# Editing a nanobody against a bacterial DUF4298 protein

The starting design was a nanobody modelled with its CDR2 loop against helices of a bacterial DUF4298 domain-containing protein. The structures and binding outcomes here are all computed estimates, and none has been measured.

Target: MKATLTIEEFPIIRDALKREMALLEAKLQLIKEEVNGFEKRFNMSSSKFIQDFEQGILGDDQAFFEWWGLVRGAIKLEEKMSKIKAVLSS

Starting nanobody: QVQLVESGGGLVQPGGRLRLSCAASGFDFSSATMQWYRQSPGTERELVAAITHAGFLTDYGDSVKGRFTISRDNAKTTVYLEMNSLKPEDTATYYCSAKDGSRTYWGRGTQVTVSS

Structure prediction before any mutation:
């Protein structure tokens, strides 16, 4: 016989995940501010930038490598946040 | 009061393009995951596209991937769906949806008809 456990039965873990979400959101906001600066400087959305840069269309300006790292980092943060949100809502 | 108001639907020929907009108000738009769903008569509502609150992660239904693009403008509290290479099977009512924590909000929908 197996019992199904939910996150609601582990309040210490639930609270830790909520705190982690808050930290990840703060990081993401800082990245978003920096990314917005690149978008304004180059008059290009980050979604178009990531496509063109990864296809080799834009060249190798140092600013583009910084922008790329920020966008890839933000993608990973949002992936992690999505997984945590799914666990907290189960 | 939460409102999601879709616009930009209409009649278009196969191979054409349309851009849908969804103007949002009455909730914290910048915290919400935004989605487009569609439904034809006699079918279940299906996910077309989704975009996370910061806009860095997107997802698409298999039948629209490569043809449709979701985007958002948090300053204008608006989400968009750019639809290219439209096919008759894209004919449906398109609904804007917002997920804000445990709450889900729906718009009234806008009709897209792809026909010659």
């Amino acid at each position: 016989m197996k019992a199904t456990l939910t996150i609601e039965e582990f309040p210490i873990i639930r609270d830790a995940l909520k705190r982690e979400m808050a930290l990840l959101e703060a990081k993401l906001q800082l990245i978003k501010e920096e990314v917005n600066g690149f978008e304004k400087r180059f008059n290009m959305s980050s979604s178009k930038f990531i496509q063109d840069f990864e296809q080799g269309i834009l060249g190798d300006d140092q600013a583009f490598f910084e922008w790329w790292g920020l966008v890839r980092g933000a993608i990973k943060l949002e992936e992690k946040m999505s997984k945590i949100k799914a666990v907290l809502s189960s | 009061q939460v409102q999601l108001v879709e616009s930009g639907g209409g009649l278009v020929q196969p191979g054409g393009r349309l851009r849908l907009s969804c103007a949002a108000s009455g909730f914290d738009f910048s915290s919400a995951t935004m989605q487009w769903y569609r439904q034809s008569p006699g079918t279940e509502r299906e996910l077309v596209a989704a975009i996370t609150h910061a806009g860095f992660l997107t997802d698409y239904g298999d039948s629209v991937k490569g043809r449709f693009t979701i985007s958002r403008d948090n300053a204008k509290t608006t989400v968009y769906l750019e639809m290219n290479s439209l096919k008759p099977e894209d004919t449906a009512t398109y609904y804007c949806s917002a997920k804000d924590g445990s709450r889900t909000y729906w718009g009234r929908g806008t009709q897209v008809t792809v026909s010659s």

Numbering runs sequentially along each chain, without an antibody scheme. The binder's residues 52–54, 56 and 57 made side-chain or backbone hydrogen bonds to the target's Glu78, while the binder's Phe56 lay against a hydrophobic patch including Leu28, Val35, Ala74 and Ile75. Each step edited the parent, meaning the best design so far. Edited residues are always the binder's, and the residues they touch are the target's.

## Step 1: His53Ala

His53 hydrogen-bonded to Glu25 and Glu78 and rested against Met81. In the presence of His53Ala, predicted binding appeared diminished, so the parent stayed. No reliable pose emerged. A methyl group cannot donate hydrogen bonds, and this arrangement probably depended on them.

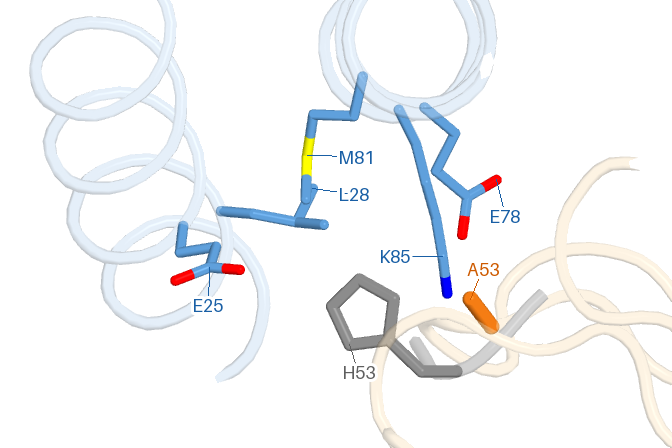
His53Ala near Glu25, Glu78 and Met81, with the old side chain gray, the new one orange and target residues blue. These views use one predicted model apiece and draw its polar contacts as dashes; the text goes by what most predictions agree on, which may be fewer bonds.

## Step 2: Thr52Ser + His53Arg

Both original side chains hydrogen-bonded to Glu78. The variant's predicted affinity was seemingly lower than the parent's, and it was dropped. Its placement was uncertain. Arginine complements glutamate in charge but may have been too long here, though neither edit was isolated.

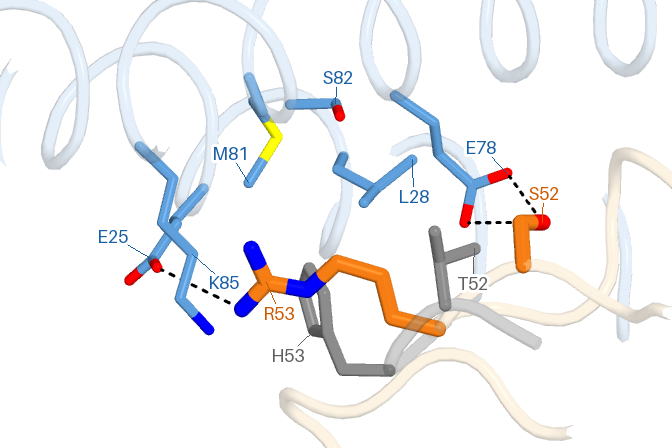
Thr52Ser + His53Arg near the target's Glu25 and Glu78.

## Step 3: Thr52Pro + Ala54Trp

Thr52 bonded to Glu78, and Ala54 touched Leu28 and Glu78. Binding was predicted to weaken, and the parent was retained. The variant found no convincing pose. Proline removes a hydroxyl and constrains the backbone, but tryptophan's bulk could also have mattered.

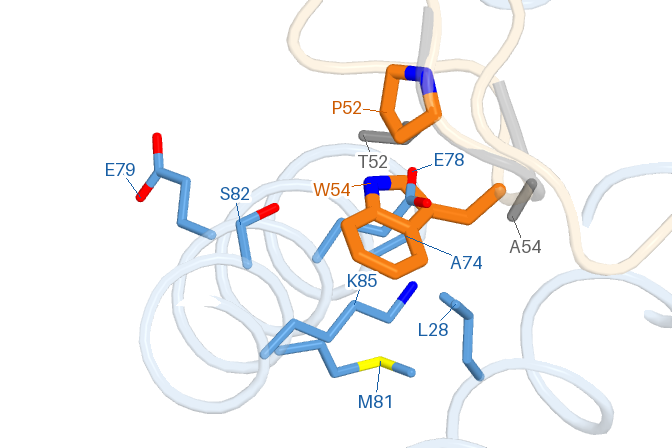
Thr52Pro + Ala54Trp laid onto the earlier pose, near Leu28 and Glu78.

## Step 4: Thr58Ile

Thr58 had no consistent target contact. With Thr58Ile, predicted binding strength grew, making this the new parent. Ile58 only grazed Ser47, too little to explain the gain.

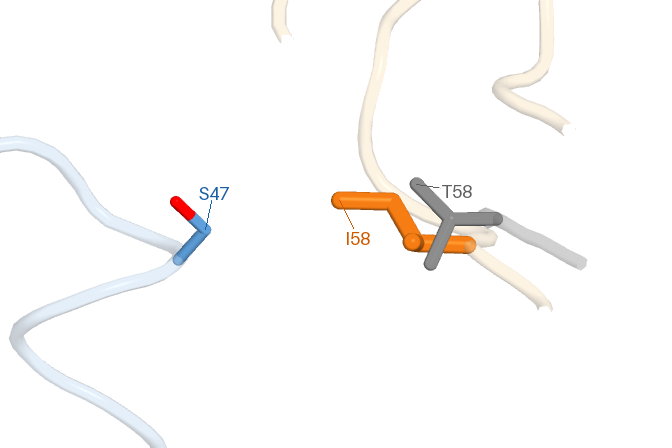
Thr58Ile beside the target's Ser47.

## Step 5: Ile58Thr + Gly101Leu

Ile58 grazed Ser47, and Gly101 in CDR3 grazed Ser89. The model suggested that this pair left affinity far lower than before, and it was discarded. No dependable pose remained. Reverting position 58 undid the previous gain, but the starting design had docked with threonine there, so leucine probably added trouble of its own.

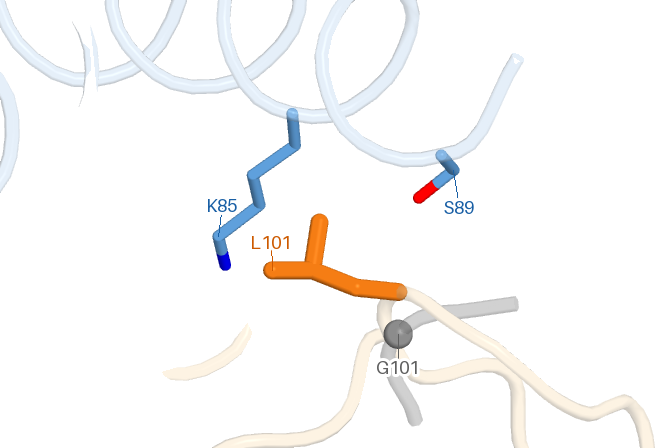
Gly101Leu laid onto the earlier pose, near Lys85 and Ser89.

## Step 6: Thr52Ser + Ala54Trp

Thr52 and the backbone of Ala54 bonded to Glu78, and Ala54 touched Leu28. With these edits, predicted affinity rose, and both were carried forward.

The pose shifted. Ser52 kept the Glu78 bond, while Trp54 spread across Glu25, Leu28, Gln29, Glu78 and Met81, its backbone bonding to Lys32 and Glu78. His53 lost its glutamate bonds, and the framework gained contacts with Ser47, Lys48 and Gln51. The ring plausibly covered surface that alanine could not reach, although the credit belongs to the pair.

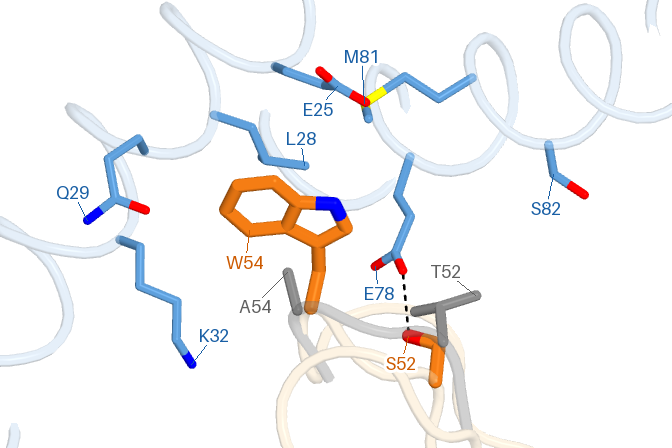
Thr52Ser + Ala54Trp near Glu25, Leu28, Gln29, Glu78 and Met81.

## Step 7: Ser30Arg + His53Gln

Ser30 in CDR1 had no regular partner, and His53 now only brushed Glu78. In the presence of both edits, predicted binding appeared essentially unaffected, so the parent stood. Arg30 found no steady partner either. Gln53 bonded to Lys85 and, through its backbone, Glu78, but bonds lost elsewhere to Glu78 and Gln51 may have offset that.

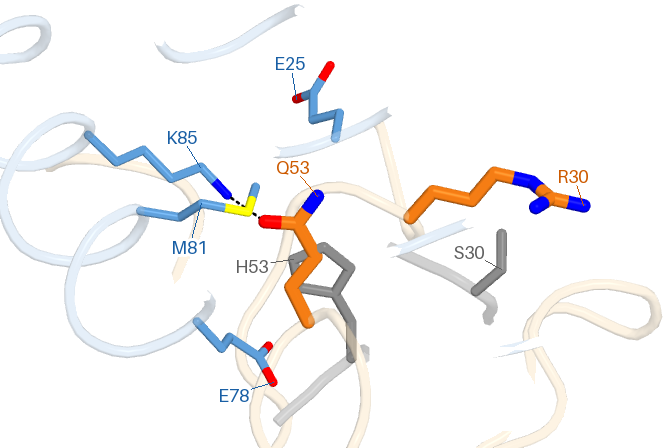
Ser30Arg + His53Gln near Glu25, Glu78 and Lys85.

## Step 8: His53Lys + Gly55Ser

His53 and Gly55 each lightly touched Glu78. Predicted affinity was seemingly far below the parent's, and neither edit was kept. The complex could not be placed with confidence. Glycine may permit a turn that serine strains, or lysine may fit poorly, as suspected for arginine.

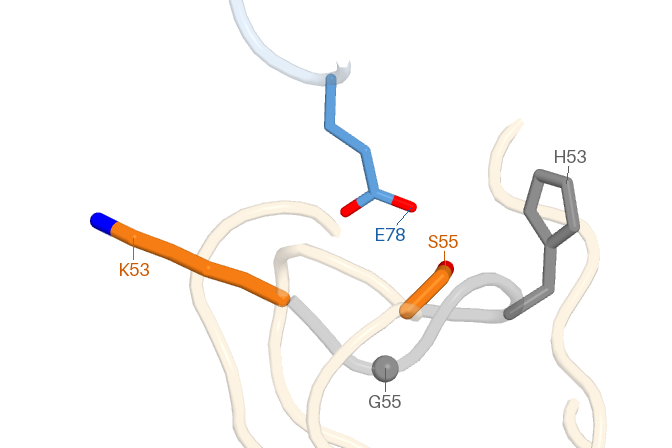
His53Lys + Gly55Ser beside the target's Glu78.

## Step 9: Ser52Asn + Leu57Tyr

Ser52 bonded to Glu78, as did the backbone of Leu57, which also leaned on Glu79. The prediction was for much weaker binding, leaving the parent in place. No trustworthy pose was found. Both replacements are larger and may have crowded the loop around Glu78.

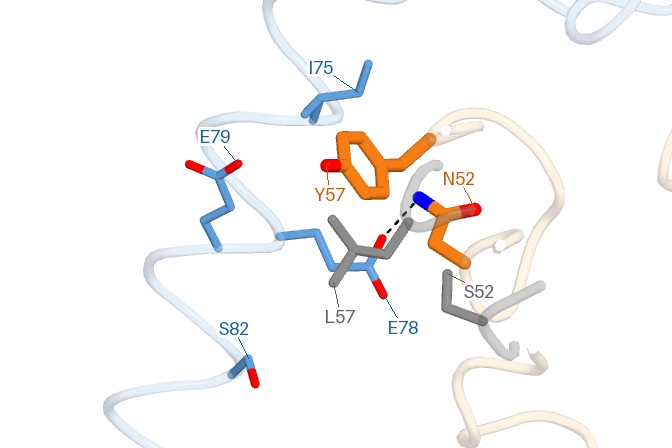
Ser52Asn + Leu57Tyr near Ile75, Glu78 and Glu79.

## Step 10: His53Gln + Ser102Asp

His53 brushed Glu78, while Ser102 in CDR3 made no lasting contact. For this variant, predicted binding strength grew, and it became the parent.

Gln53 merely skimmed Glu78 and Ser82, and Asp102 had no steady partner. The pose moved, however: Trp54 left Leu28, Gln29 and Lys32 for Ser82 and Lys85, and the backbone of Ser30 bonded to Ser82. The benefit may have been indirect and cannot be assigned to either edit.

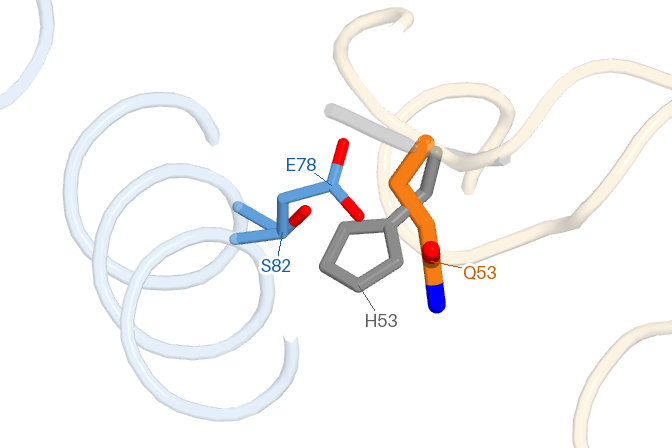
His53Gln near Glu78 and Ser82, with the old binder laid onto the new pose.

## Step 11: Ser30Arg

Ser30 now held Ser82 through its backbone. The model suggested that Ser30Arg left affinity far lower, so serine stayed. The pose became uncertain. In this orientation, arginine may have been crowded against the helix or repelled by nearby Lys85.

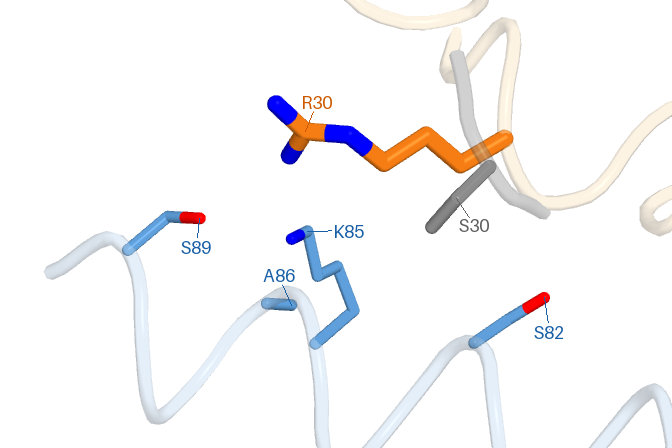
Ser30Arg near the target's Ser82, Lys85 and Ser89.

## Step 12: Ser31Tyr

Ser31 made only glancing contact with Ser82. With Ser31Tyr, predicted affinity stayed about where it was, and the parent was unchanged. Tyr31 lay against Met21, Met81 and Lys85 and hydrogen-bonded to Glu25. But the pose shifted, costing Trp54 its Met81 contact and both Trp54 and Ser30 their Ser82 bonds. Gains and losses apparently balanced.

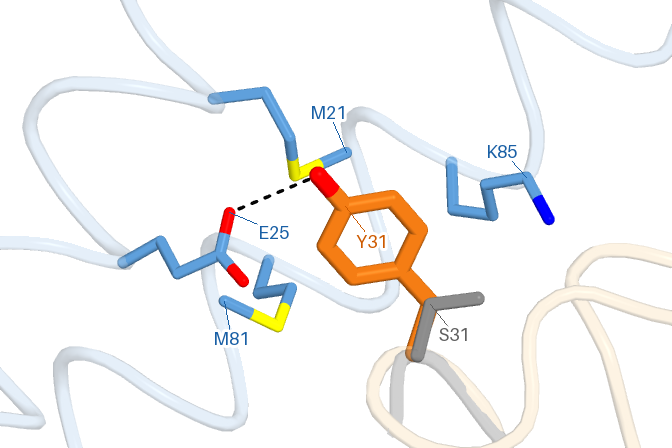
Ser31Tyr among Met21, Glu25, Met81 and Lys85, with the old binder laid onto the new pose.

## Step 13: Gln53Tyr + Trp54His

Gln53 skimmed Glu78 and Ser82, whereas Trp54 bonded to both and covered Met21, Met81 and Lys85. In the presence of this pair, predicted binding appeared greatly diminished, and it was set aside. No pose was well supported. Histidine's smaller, polar ring probably covers the methionines poorly, though Tyr53 may also have interfered.

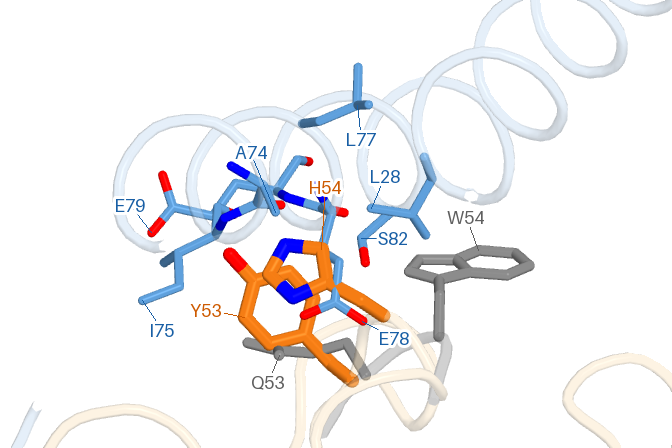
Gln53Tyr + Trp54His laid onto the earlier pose, near Leu28, Glu78 and Ser82.

## Step 14: Ser31Tyr + Trp54Phe

Ser31 was still barely engaged, and Trp54 still spanned Met21, Met81 and Lys85. The variant's predicted affinity was seemingly higher than the parent's, and it took over as parent.

The pose shifted, with Tyr31 making the same contacts as in step 12. Phe54 settled against Glu25, Leu28, Gln29 and Met81, its backbone bonding to Lys32 and Glu78. Since Tyr31 alone had been neutral, Phe54 made the difference in this background, perhaps because the smaller ring shared the surface better with tyrosine.

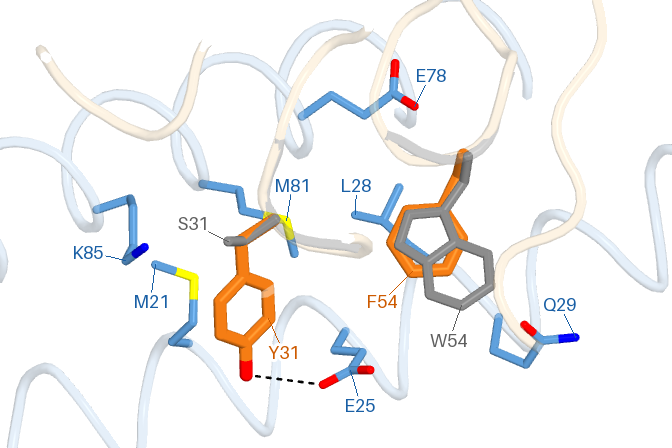
Ser31Tyr + Trp54Phe near Met21, Glu25, Leu28 and Met81, with the old binder laid onto the new pose.

## Step 15: Leu57Asn + Ile58Ala

Leu57 rested on Ile75, and Ile58 grazed Ser47. Binding was predicted to weaken, so both original residues stayed. Asn57 bonded to Glu78 and the backbone of Ile75, while Ala58 had no stable contact. The new bonds apparently did not repay the removal of two hydrophobic side chains.

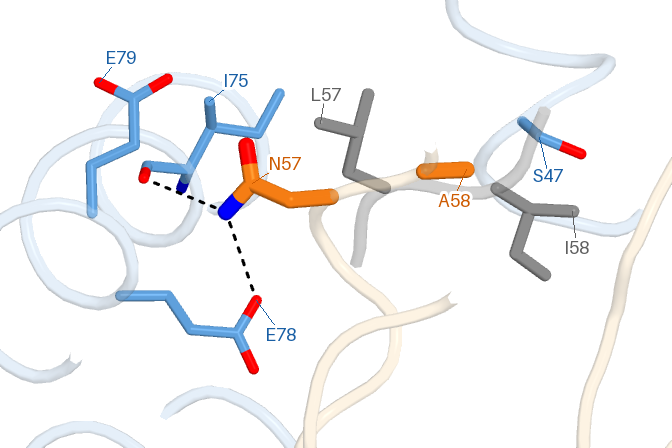
Leu57Asn + Ile58Ala near Ser47, Ile75 and Glu78.

## Step 16: Ser30Arg

Ser30 now lay lightly against Glu25 and Met81. With Ser30Arg, predicted binding strength grew, and the edit joined the parent. Arg30 packed against Glu25 and formed a salt bridge with it. Unlike in steps 7 and 11, the pose seems to have offered arginine an acidic partner.

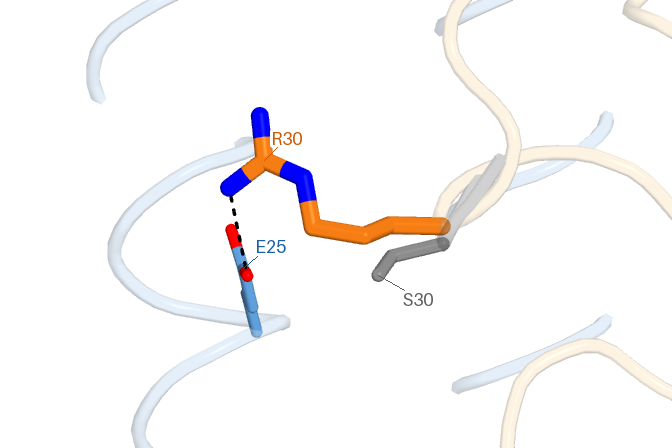
Ser30Arg beside the target's Glu25.

## Step 17: Asp100Asn

Asp100 in CDR3 formed a salt bridge with Lys85. The model suggested that Asp100Asn left affinity far lower, and aspartate was retained. Asn100 had no steady contact, and the Arg30–Glu25 bridge and Tyr31–Met21 packing also vanished. Because asparagine is similar in size, the charge was probably what anchored this side of the interface.

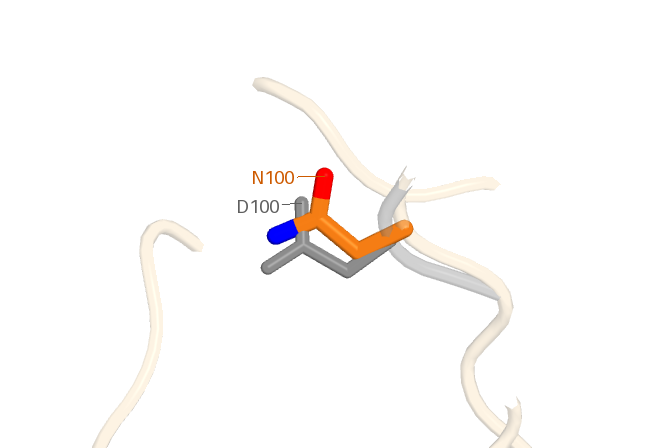
Asp100Asn, with the old binder laid onto the new pose and no target residue close enough to draw.

## Step 18: Tyr31Ser + Phe54Ala

Tyr31 covered Met21, Met81 and Lys85, and Phe54 covered Glu25, Leu28, Gln29 and Met81. With this pair, predicted affinity fell sharply, and the parent stood. Ser31 bonded to Lys85, and Ala54 kept only Leu28 and its backbone bonds. The Arg30 bridge broke, and the binder's Asp28 ended up near the like-charged Glu25. Together, the rings likely supplied packing and held the charges in register.

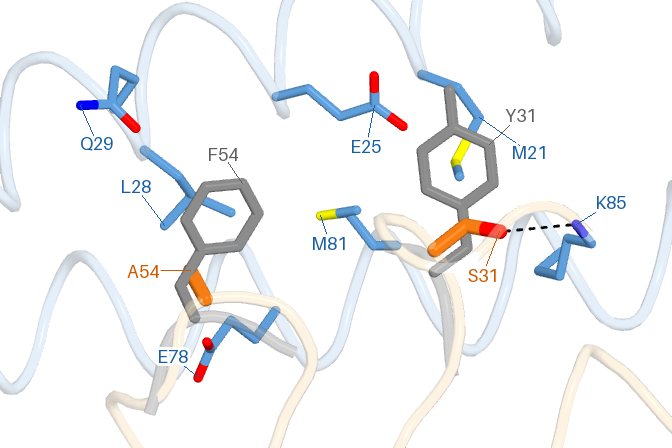
Tyr31Ser + Phe54Ala near Met21, Glu25, Leu28 and Met81.

## The best design and what this target wants

The step 16 design was best overall, with a confidently modelled interface and far stronger predicted binding than the start. It carried Ser30Arg + Ser31Tyr + Thr52Ser + His53Gln + Ala54Phe + Thr58Ile + Ser102Asp.

Final nanobody: QVQLVESGGGLVQPGGRLRLSCAASGFDFRYATMQWYRQSPGTERELVAAISQFGFLIDYGDSVKGRFTISRDNAKTTVYLEMNSLKPEDTATYYCSAKDGDRTYWGRGTQVTVSS

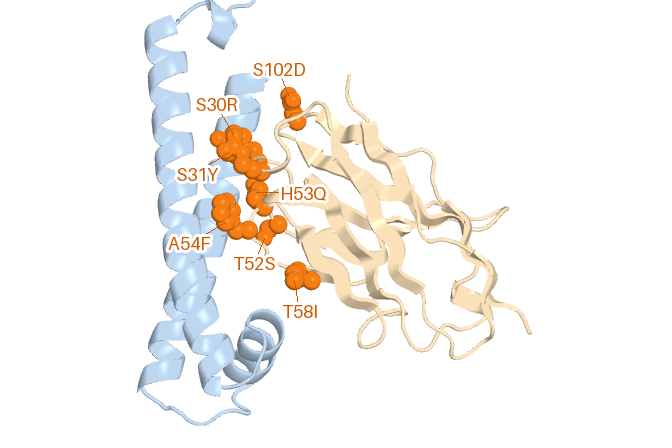
The final complex, with the target pale blue, the binder pale orange and side chains changed from the start as orange spheres.

The predictions favor aromatic cover of the target's helices: Tyr31 over Met21 and Met81, Phe54 over Leu28 and Met81, and Phe56, which was never varied, in the patch around Ile31, Val35, Val71 and Ala74. They also favor hydrophobic residues at binder positions 57 and 58.

The target's Glu78 was best served by a small hydroxyl at binder position 52 and backbone bonds from Phe54 and Gly55, with Gln53 alongside reaching Ser82. Charges paired up around this core, the binder's Arg30 with Glu25 and its Asp28 and Asp100 with Lys85.

The predictions argue against neutralizing Asp100, removing the rings at 31 and 54 together, or adding Arg30 in a pose that offers it no acidic partner. Proline or asparagine at 52, arginine, lysine or tyrosine at 53, histidine at 54, serine at 55, tyrosine at 57 and leucine at 101 also deserve caution, though each was tried only alongside another edit.